The target is a ligand-binding SRPBCC domain-containing protein from the Terrabacteria group.

Target sequence: MMTVRRSSVFPASADEIFRRLQRLDTLQYIAAPLATFSPTGETPPDGELRWEAGKTFAFRLRLFGVIPLGDHVIRVLEFGDRPYAIFTRESNPSVPTWNHRIELSALDADRTRYTDDVEIGAGWKTPLIWLWAWFFYGHRQRKWIRILTRER

Starting binder: DALEEFLEALENTLEQLAEEFEEEAEEIDDEEEKEEFKAEATPFLIPMAILMIAMFLVYVYEKKKKKQ

Computed backbone of the complex, before any changes:
């Protein structure tokens, strides 16, 4: 098991970031082009995912638009905002363990420290997957900052 | 086939990342800040290409192994 922990200061309130985490198009934007995904079942008609503790979601996941990772299953264990607690247990056929915590810590009314903390288990592949995740979450946080800056 | 699709995806991914970096740089008014952004963004492309190749090779290896 290896852990990736990446943090950035986002130019938005914690509440705004928490609200945007429910948007499918936001999550797809911040992952592209490194990872692309879509719901395996019914596409949400209003674009809201409705993350909720106790729910399980599944996405068809591809890396770089071409490497299929199969159905990526996300089991939501925590998703709340008083206090902020966002934690999921995720897996796909290629990566059995992907435990993802998002931390939101308000610095002031318009700035939040955002952290991705991911525990990764993929057997002999774990160091390679860990290295990709390091770059991926840096990319994802940079894309977050871009969308939060442009939509102010 | 799979290799040809991967090489196309490699090129498209790197081009899209480069375009995103250029668009972000154009949004920065301060020249010193713009140059710092470019210095951090440009080297990202080479390690990403290496990782894409490594992950593709692992994918091919595992796909071949699972056929057994």
């Amino acid at each position: 098991m290896m852990t990736v922990r990446r943090s950035s200061v986002f130019p938005a309130s914690a509440d705004e970031i928490f609200r945007r985490l429910q948007r499918l198009d936001t999550l797809q934007y911040i992952a592209a082009p490194l990872a692309t995904f879509s719901p395996t079942g019914e596409t949400p008609p209003d674009g809201e995912l409705r993350w909720e503790a106790g729910k399980t979601f599944a996405f068809r996941l591809r890396l770089f638009g071409v490497i299929p990772l199969g159905d990526h299953v996300i089991r939501v264990l925590e998703f709340g905002d008083r206090p902020y607690a966002i934690f999921t247990r995720e897996s796909n056929p290629s990566v059995p363990t992907w435990n993802h915590r998002i931390e939101l810590s308000a610095l002031d009314a318009d700035r939040t420290r955002y952290t991705d903390d991911v525990e990764i288990g993929a057997g002999w592949k774990t160091p390679l997957i860990w290295l990709w995740a390091w770059f991926f979450y840096g990319h994802r946080q940079r894309k977050w900052i871009r969308i939060l800056t442009r939509e102010r | 086939d799979a290799l040809e699709e991967f090489l196309e995806a490699l090129e498209n991914t790197l081009e899209q990342l480069a375009e995103e970096f250029e668009e972000e740089a154009e949004e920065i008014d301060d020249e010193e800040e713009k140059e710092e952004f470019k210095a951090e963004a440009t080297p990202f492309l080479i390690p990403m290409a290496i990782l894409m190749i490594a992950m593709f090779l692992v994918y091919v290896y595992e796909k071949k192994k699972k056929k057994q």

All structures and binding changes here are computed predictions, unconfirmed by measurement.

If a variant with Q16Y and M52L were made, would it lose grip on the target? The binder's Gln16 rests against the target's Pro33, and its Met52 against the target's Phe64. Yes, its predicted grip loosens sharply, and no reliable bound structure emerges. A bulky ring or a branched leucine may fit poorly, but either mutation could be responsible. The starting design remains the baseline.

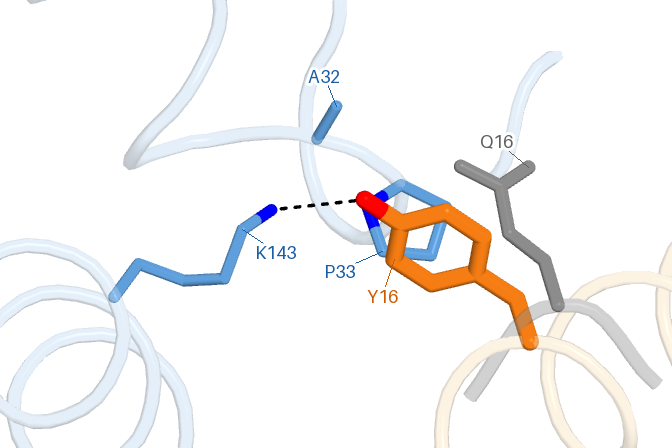
Q16Y near the target's Ala32, Pro33 and Lys143, with the old side chain gray, the new one orange and target residues blue. In every panel, a dashed line is a polar contact in that particular model; the text counts only contacts that most of the models share.

Does a variant with T13V and M55I hold on more tightly? Thr13, on the binder's first helix, touches the target's Pro33, while Met55, on the second, meets the target's Leu63, Phe64, Leu128 and Trp132. Seemingly yes, by prediction. Val13 adds the target's Phe64, Ile55 gives up Leu63, and the binder's Met48 gains the target's Trp132. Swapping threonine's hydroxyl for a methyl plausibly suits this greasy surface, though the credit cannot be divided. Both mutations enter the baseline.

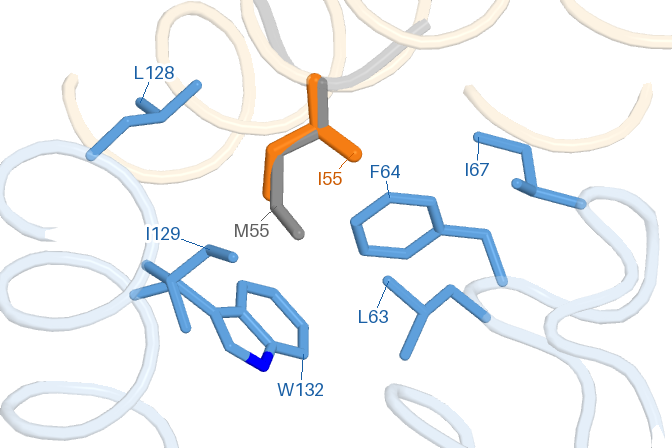
M55I among the target's Leu63, Phe64, Ile67, Leu128 and Trp132.

What's the binding outcome of E27R with I55V? The binder's Glu27 forms a salt bridge with the target's Arg146, and Ile55 nestles against the target's Phe64, Leu128 and Trp132. A large predicted reduction, so neither is kept. Arg27 puts positive charge beside Arg146, and the shorter Val55 no longer reaches Trp132. Repulsion and looser packing may both contribute.

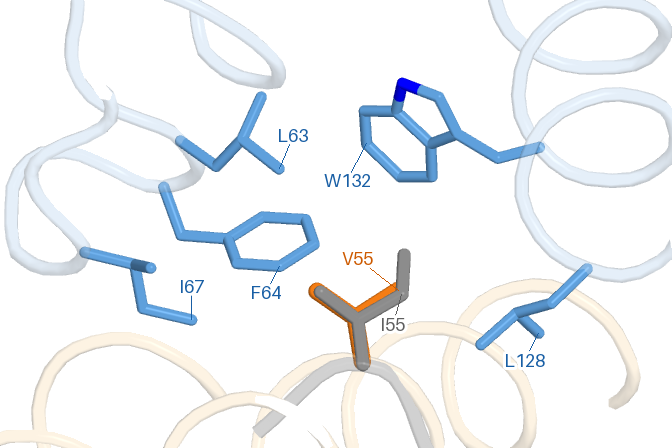
I55V with the target's Phe64, Leu128 and Trp132.

What happens to binding when the binder carries E27Y and A54F? Glu27 pairs with the target's Arg146, and Ala54 touches the target's Leu128. Predicted binding stays about level, and the baseline stands. Tyr27 trades the salt bridge for packing against the target's Arg150, while Phe54 still meets only Leu128. Both sites seem to have room for a ring, although a gain and a loss could be cancelling.

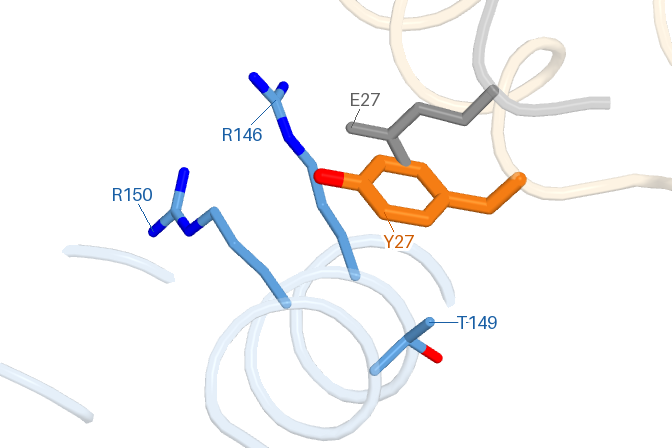
E27Y beside the target's Arg146, Thr149 and Arg150.

Would F6M with F44R cost the binder some grip? Its Phe6 grazes the target's Val66, and its Phe44 lies against the target's Phe135. Yes, the modelled grip loosens, and both are dropped. Met6 finds no lasting partner, and Arg44 replaces aromatic packing with a positive charge near the target's Arg142, a likely source of repulsion. The binder's Val13, Glu24 and Met48 also lose contacts.

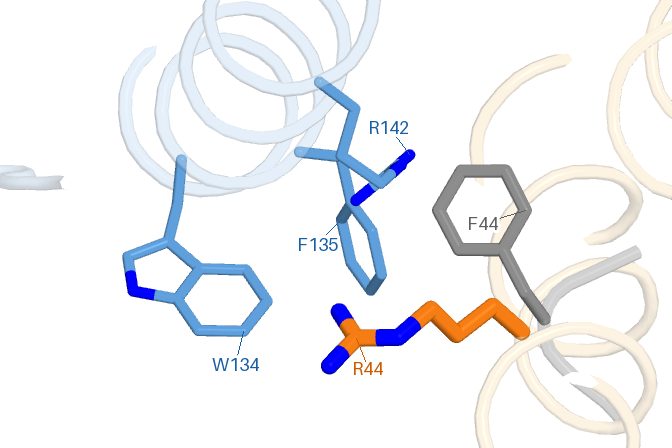
F44R near the target's Trp134, Phe135 and Arg142.

Does the L51Y and E62Q variant hold the target more tightly? The binder's Leu51 sits against the target's Leu131 and Phe135, while Glu62 touches the target's Trp124 and forms a salt bridge with its Lys125. Seemingly not; the predicted grip is far looser, with no dependable docked arrangement. Tyrosine may crowd a nonpolar site, and glutamine lacks the charge that complements lysine. The baseline is unchanged.

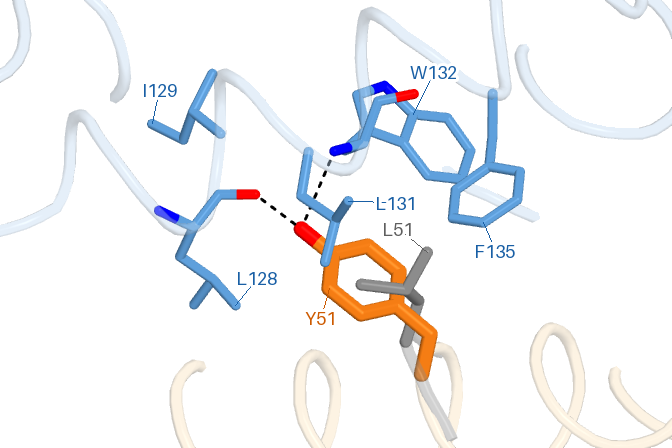
L51Y among the target's Leu128, Leu131, Trp132 and Phe135.

What's the outcome of combining V13A and F21Y? The binder's Val13 contacts the target's Pro33 and Phe64, and Phe21 leans on the target's Arg142. A steep reduction in computed binding rules the pair out. Ala13 keeps both partners and Tyr21 adds a hydrogen bond to Arg142. Other contacts appear too, though the binder's Ile55 loses the target's Phe64. Alanine may fill its space less well, but the contacts do not explain so large a drop.

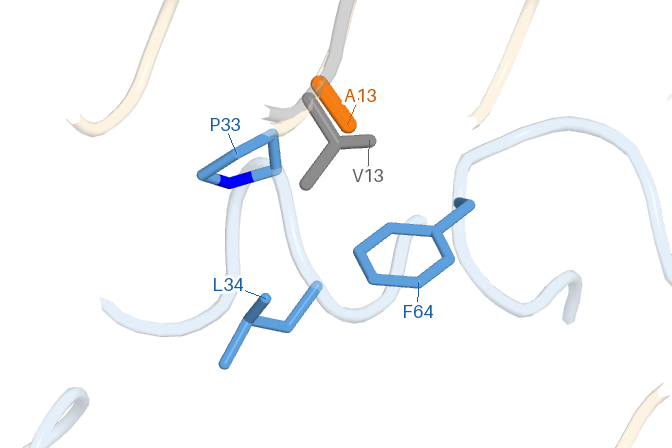
V13A beside the target's Pro33, Leu34 and Phe64.

What happens when the binder carries L17F and M48T? Leu17 touches the target's Pro33, and Met48 spans the target's Leu34, Trp132 and Phe135. Binding is predicted to deteriorate greatly, leaving the binder's placement uncertain. Short, polar threonine probably cannot cover methionine's hydrophobic patch, and phenylalanine may be too large beside the proline. Neither carries forward.

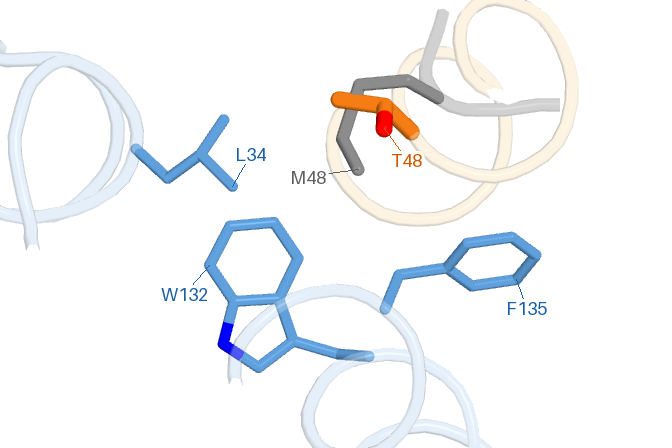
M48T overlaid on the baseline's pose, with the target's Leu34, Trp132 and Phe135.

If E19Q and E24D were made, would the grip slacken? The binder's Glu19 has no regular partner, while Glu24 lies against the target's Arg142 and Arg146, forming a salt bridge with the former. No, the expected grip stays much the same, and the baseline holds. Gln19 remains unengaged, and Asp24 pairs with the target's Arg142, Arg146 and Arg150. Extra salt bridges need not add strength, perhaps because water competes for exposed charges.

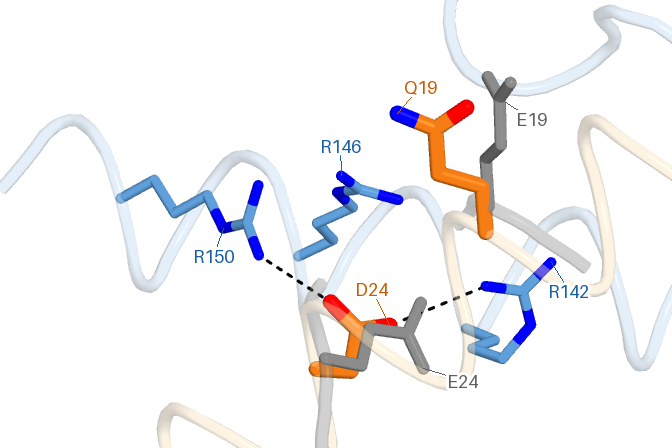
E24D and E19Q, with the target's Arg142, Arg146 and Arg150.

Does a variant with M52F and V58F hold on more firmly? The binder's Met52 meets the target's Phe64, and Val58 fits against the target's Trp124, Lys125 and Leu128. Seemingly not; its computed grip weakens drastically, and both are discarded. No trustworthy complex is obtained. These sites are already hydrophobic, so rigid rings may simply add more bulk than fits.

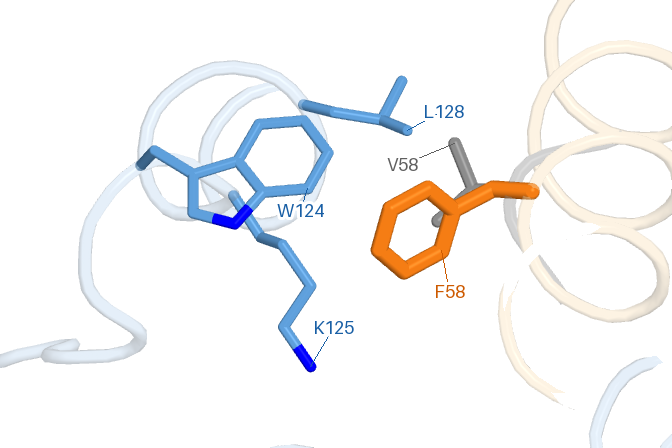
V58F beside the target's Trp124, Lys125 and Leu128.

What's the binding outcome of F56E with E62Q? The binder's Phe56 touches the target's Ile67, and Glu62 lies by the target's Trp124, pairing with its Lys125. A major predicted reduction, without a credible bound structure, so the baseline stays. Glutamate is a poor partner for isoleucine. E62Q has now appeared in two severe losses, which suggests its lost charge matters, though it is never tested alone.

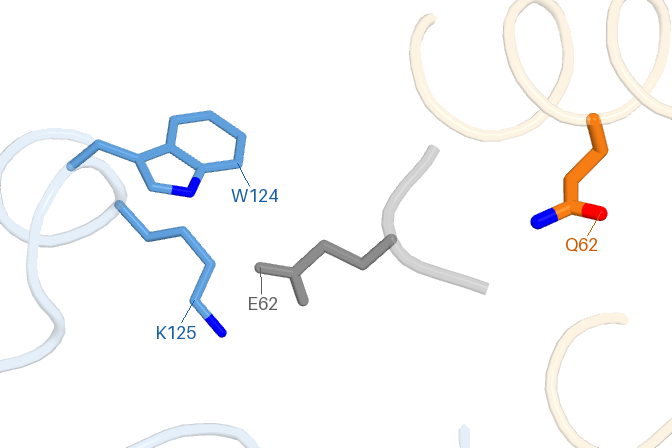
E62Q overlaid on the baseline's pose, with the target's Trp124 and Lys125.

What happens to binding with E5K and E24Y? The binder's Glu5 only brushes the target's Val66, while Glu24 contacts the target's Arg146 and pairs with its Arg142. Modelled binding falls steeply, no convincing placement is found, and the pair is set aside. Both mutations remove negative charge. Losing the acid facing the arginines is a plausible cause, but the new lysine could also contribute.

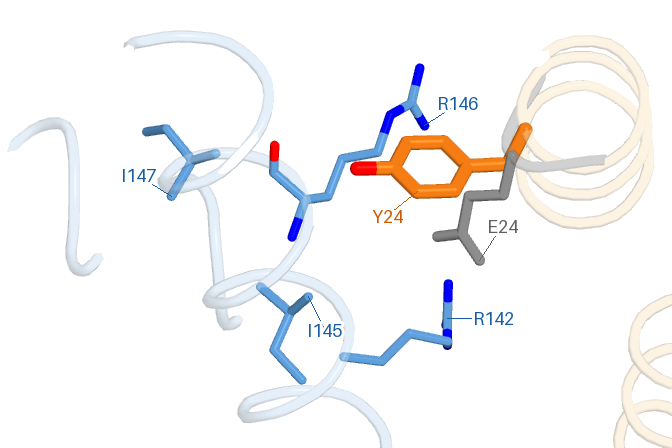
E24Y overlaid on the baseline's pose, near the target's Arg142, Ile145, Arg146 and Ile147.

Would a variant with A9L and Q16H lose grip? The binder's Ala9 touches the target's Val66, and Gln16 the target's Pro33. Yes, the predicted grip is much looser, and neither is adopted. Both new residues keep their partners, but the binder's Glu24 loses its salt bridge to the target's Arg142, and Met48 loses the target's Trp132. Added bulk may nudge the helices out of position.

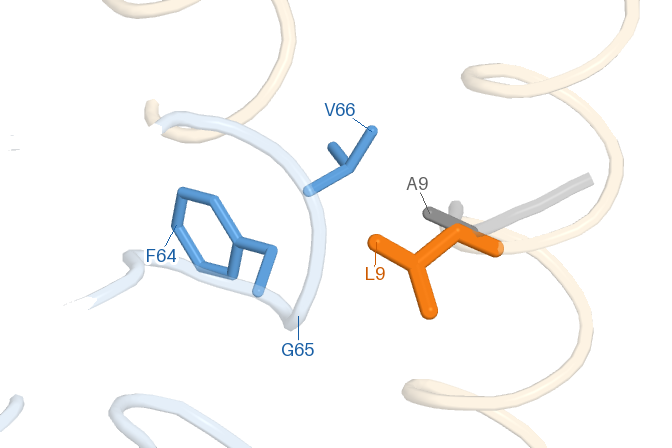
A9L beside the target's Phe64, Gly65 and Val66.

Does the E24D and F37Y variant hold on more tightly? The binder's Glu24 pairs with the target's Arg142 and touches its Arg146, while Phe37 makes no lasting contact. Seemingly yes, in the prediction, and both join the baseline. Asp24 forms salt bridges with both arginines, Tyr37 just reaches Arg142, and the binder's Glu20 settles against Arg146. Since E24D gave no gain alongside E19Q, the tyrosine or the combination may be what helps.

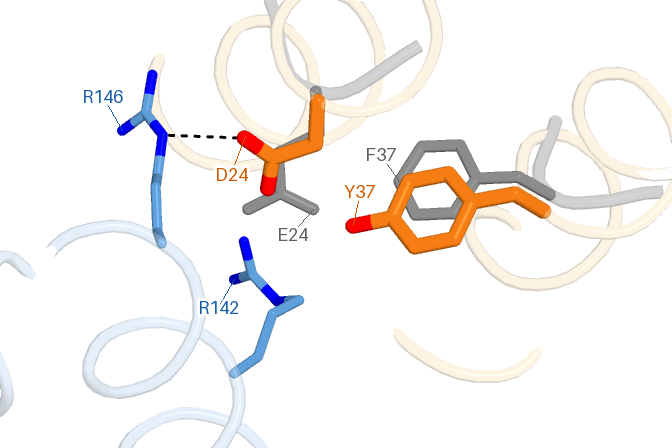
E24D and F37Y, with the target's Arg142 and Arg146.

What's the outcome of E5T with P47A? The binder's Glu5 skims the target's Val66, and Pro47 rests on the target's Phe135. No meaningful shift is predicted, so the baseline remains. Thr5 sits more fully against Val66, and Ala47 keeps Phe135. Elsewhere, the binder's Phe44 trades the target's His139 for Arg142, while Glu20 loses its salt bridge to that arginine. These small exchanges may balance out.

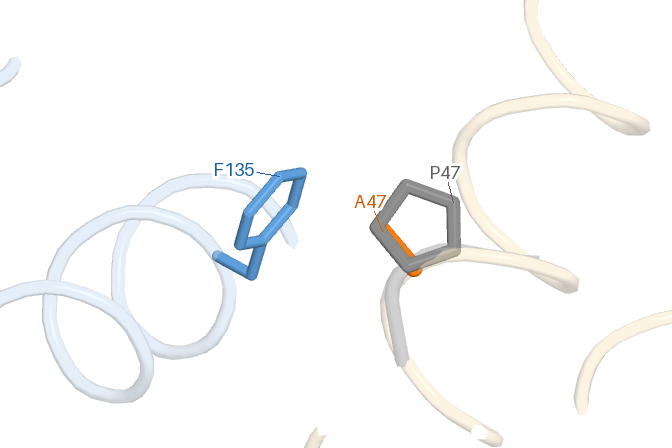
P47A beside the target's Phe135.

What happens when the binder carries L10Q and E19Q? Neither Leu10 nor Glu19 consistently touches the target. Predicted binding improves, and both enter the baseline. The glutamines also stay clear of the target, while the binder's Phe44 gains the target's Arg142 and Glu20 loses its salt bridge there. The contacts offer no clear explanation; the effect may be indirect, through the binder's own fold.

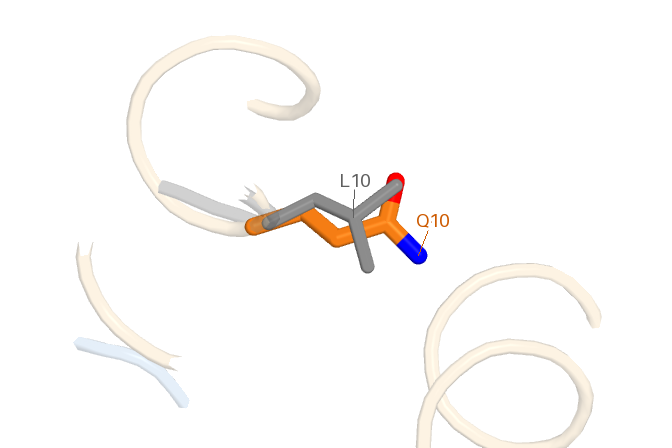
L10Q, with no target residue close enough to be drawn.

If F21L and K34R were made, would the binder lose grip? Its Phe21 lies against the target's Arg142, and Lys34 has no regular partner. Yes, its modelled grip loosens, and neither is retained. Arg34 stays unengaged, Leu21 hardly reaches Arg142, and the binder's Phe44 loses the target's His139 and Arg142. A flat ring probably supports the arginine better than leucine does.

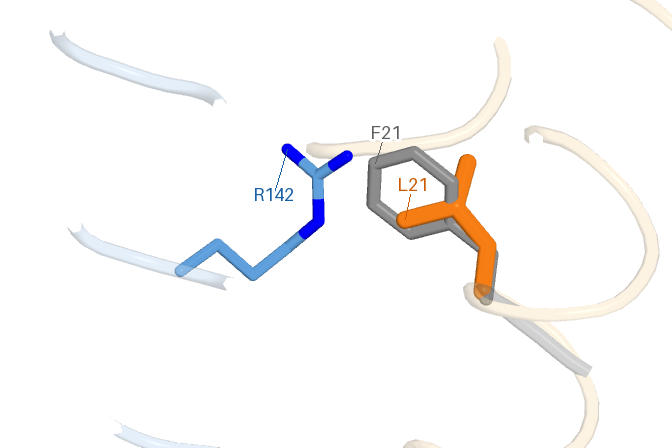
F21L beside the target's Arg142.

The best design overall carries L10Q, T13V, E19Q, E24D, F37Y and M55I, and is predicted to bind far better than the start.

Final binder: DALEEFLEAQENVLEQLAQEFEEDAEEIDDEEEKEEYKAEATPFLIPMAILMIAIFLVYVYEKKKKKQ

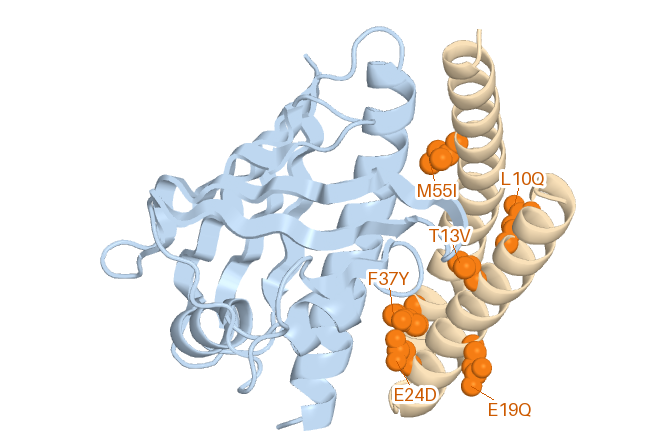
The whole final complex, with the target pale blue, the binder pale orange and side chains that differ from the start as orange spheres.

What, then, does this target want? Because the mutations come in pairs, preferences at single positions are inferences. The predictions favor a closely fitted hydrophobic face on the binder's second helix: Phe44, Met48, Leu51, Met52, Ile55, Phe56 and Val58, covering the target's Leu34, Phe64, Ile67, Trp124, Leu128, Leu131, Trp132 and Phe135. On the first helix, they favor a small Ala9 against the target's Val66, Val13, Gln16 and Leu17 around the target's Pro33, and Phe21 against its Arg142.

They also favor acids facing the target's basic residues: the binder's Glu20, Glu23, Asp24 and Glu27 toward Lys143, Arg146 and Arg150, and its Glu62 toward Lys125. Binder positions 5, 27, 47 and 54 appear to tolerate some change. The predictions argue against positive charge near the target's arginines, against shrinking or adding polarity to the hydrophobic contacts, and against extra bulk at binder positions 9, 16, 17, 51, 52 and 58.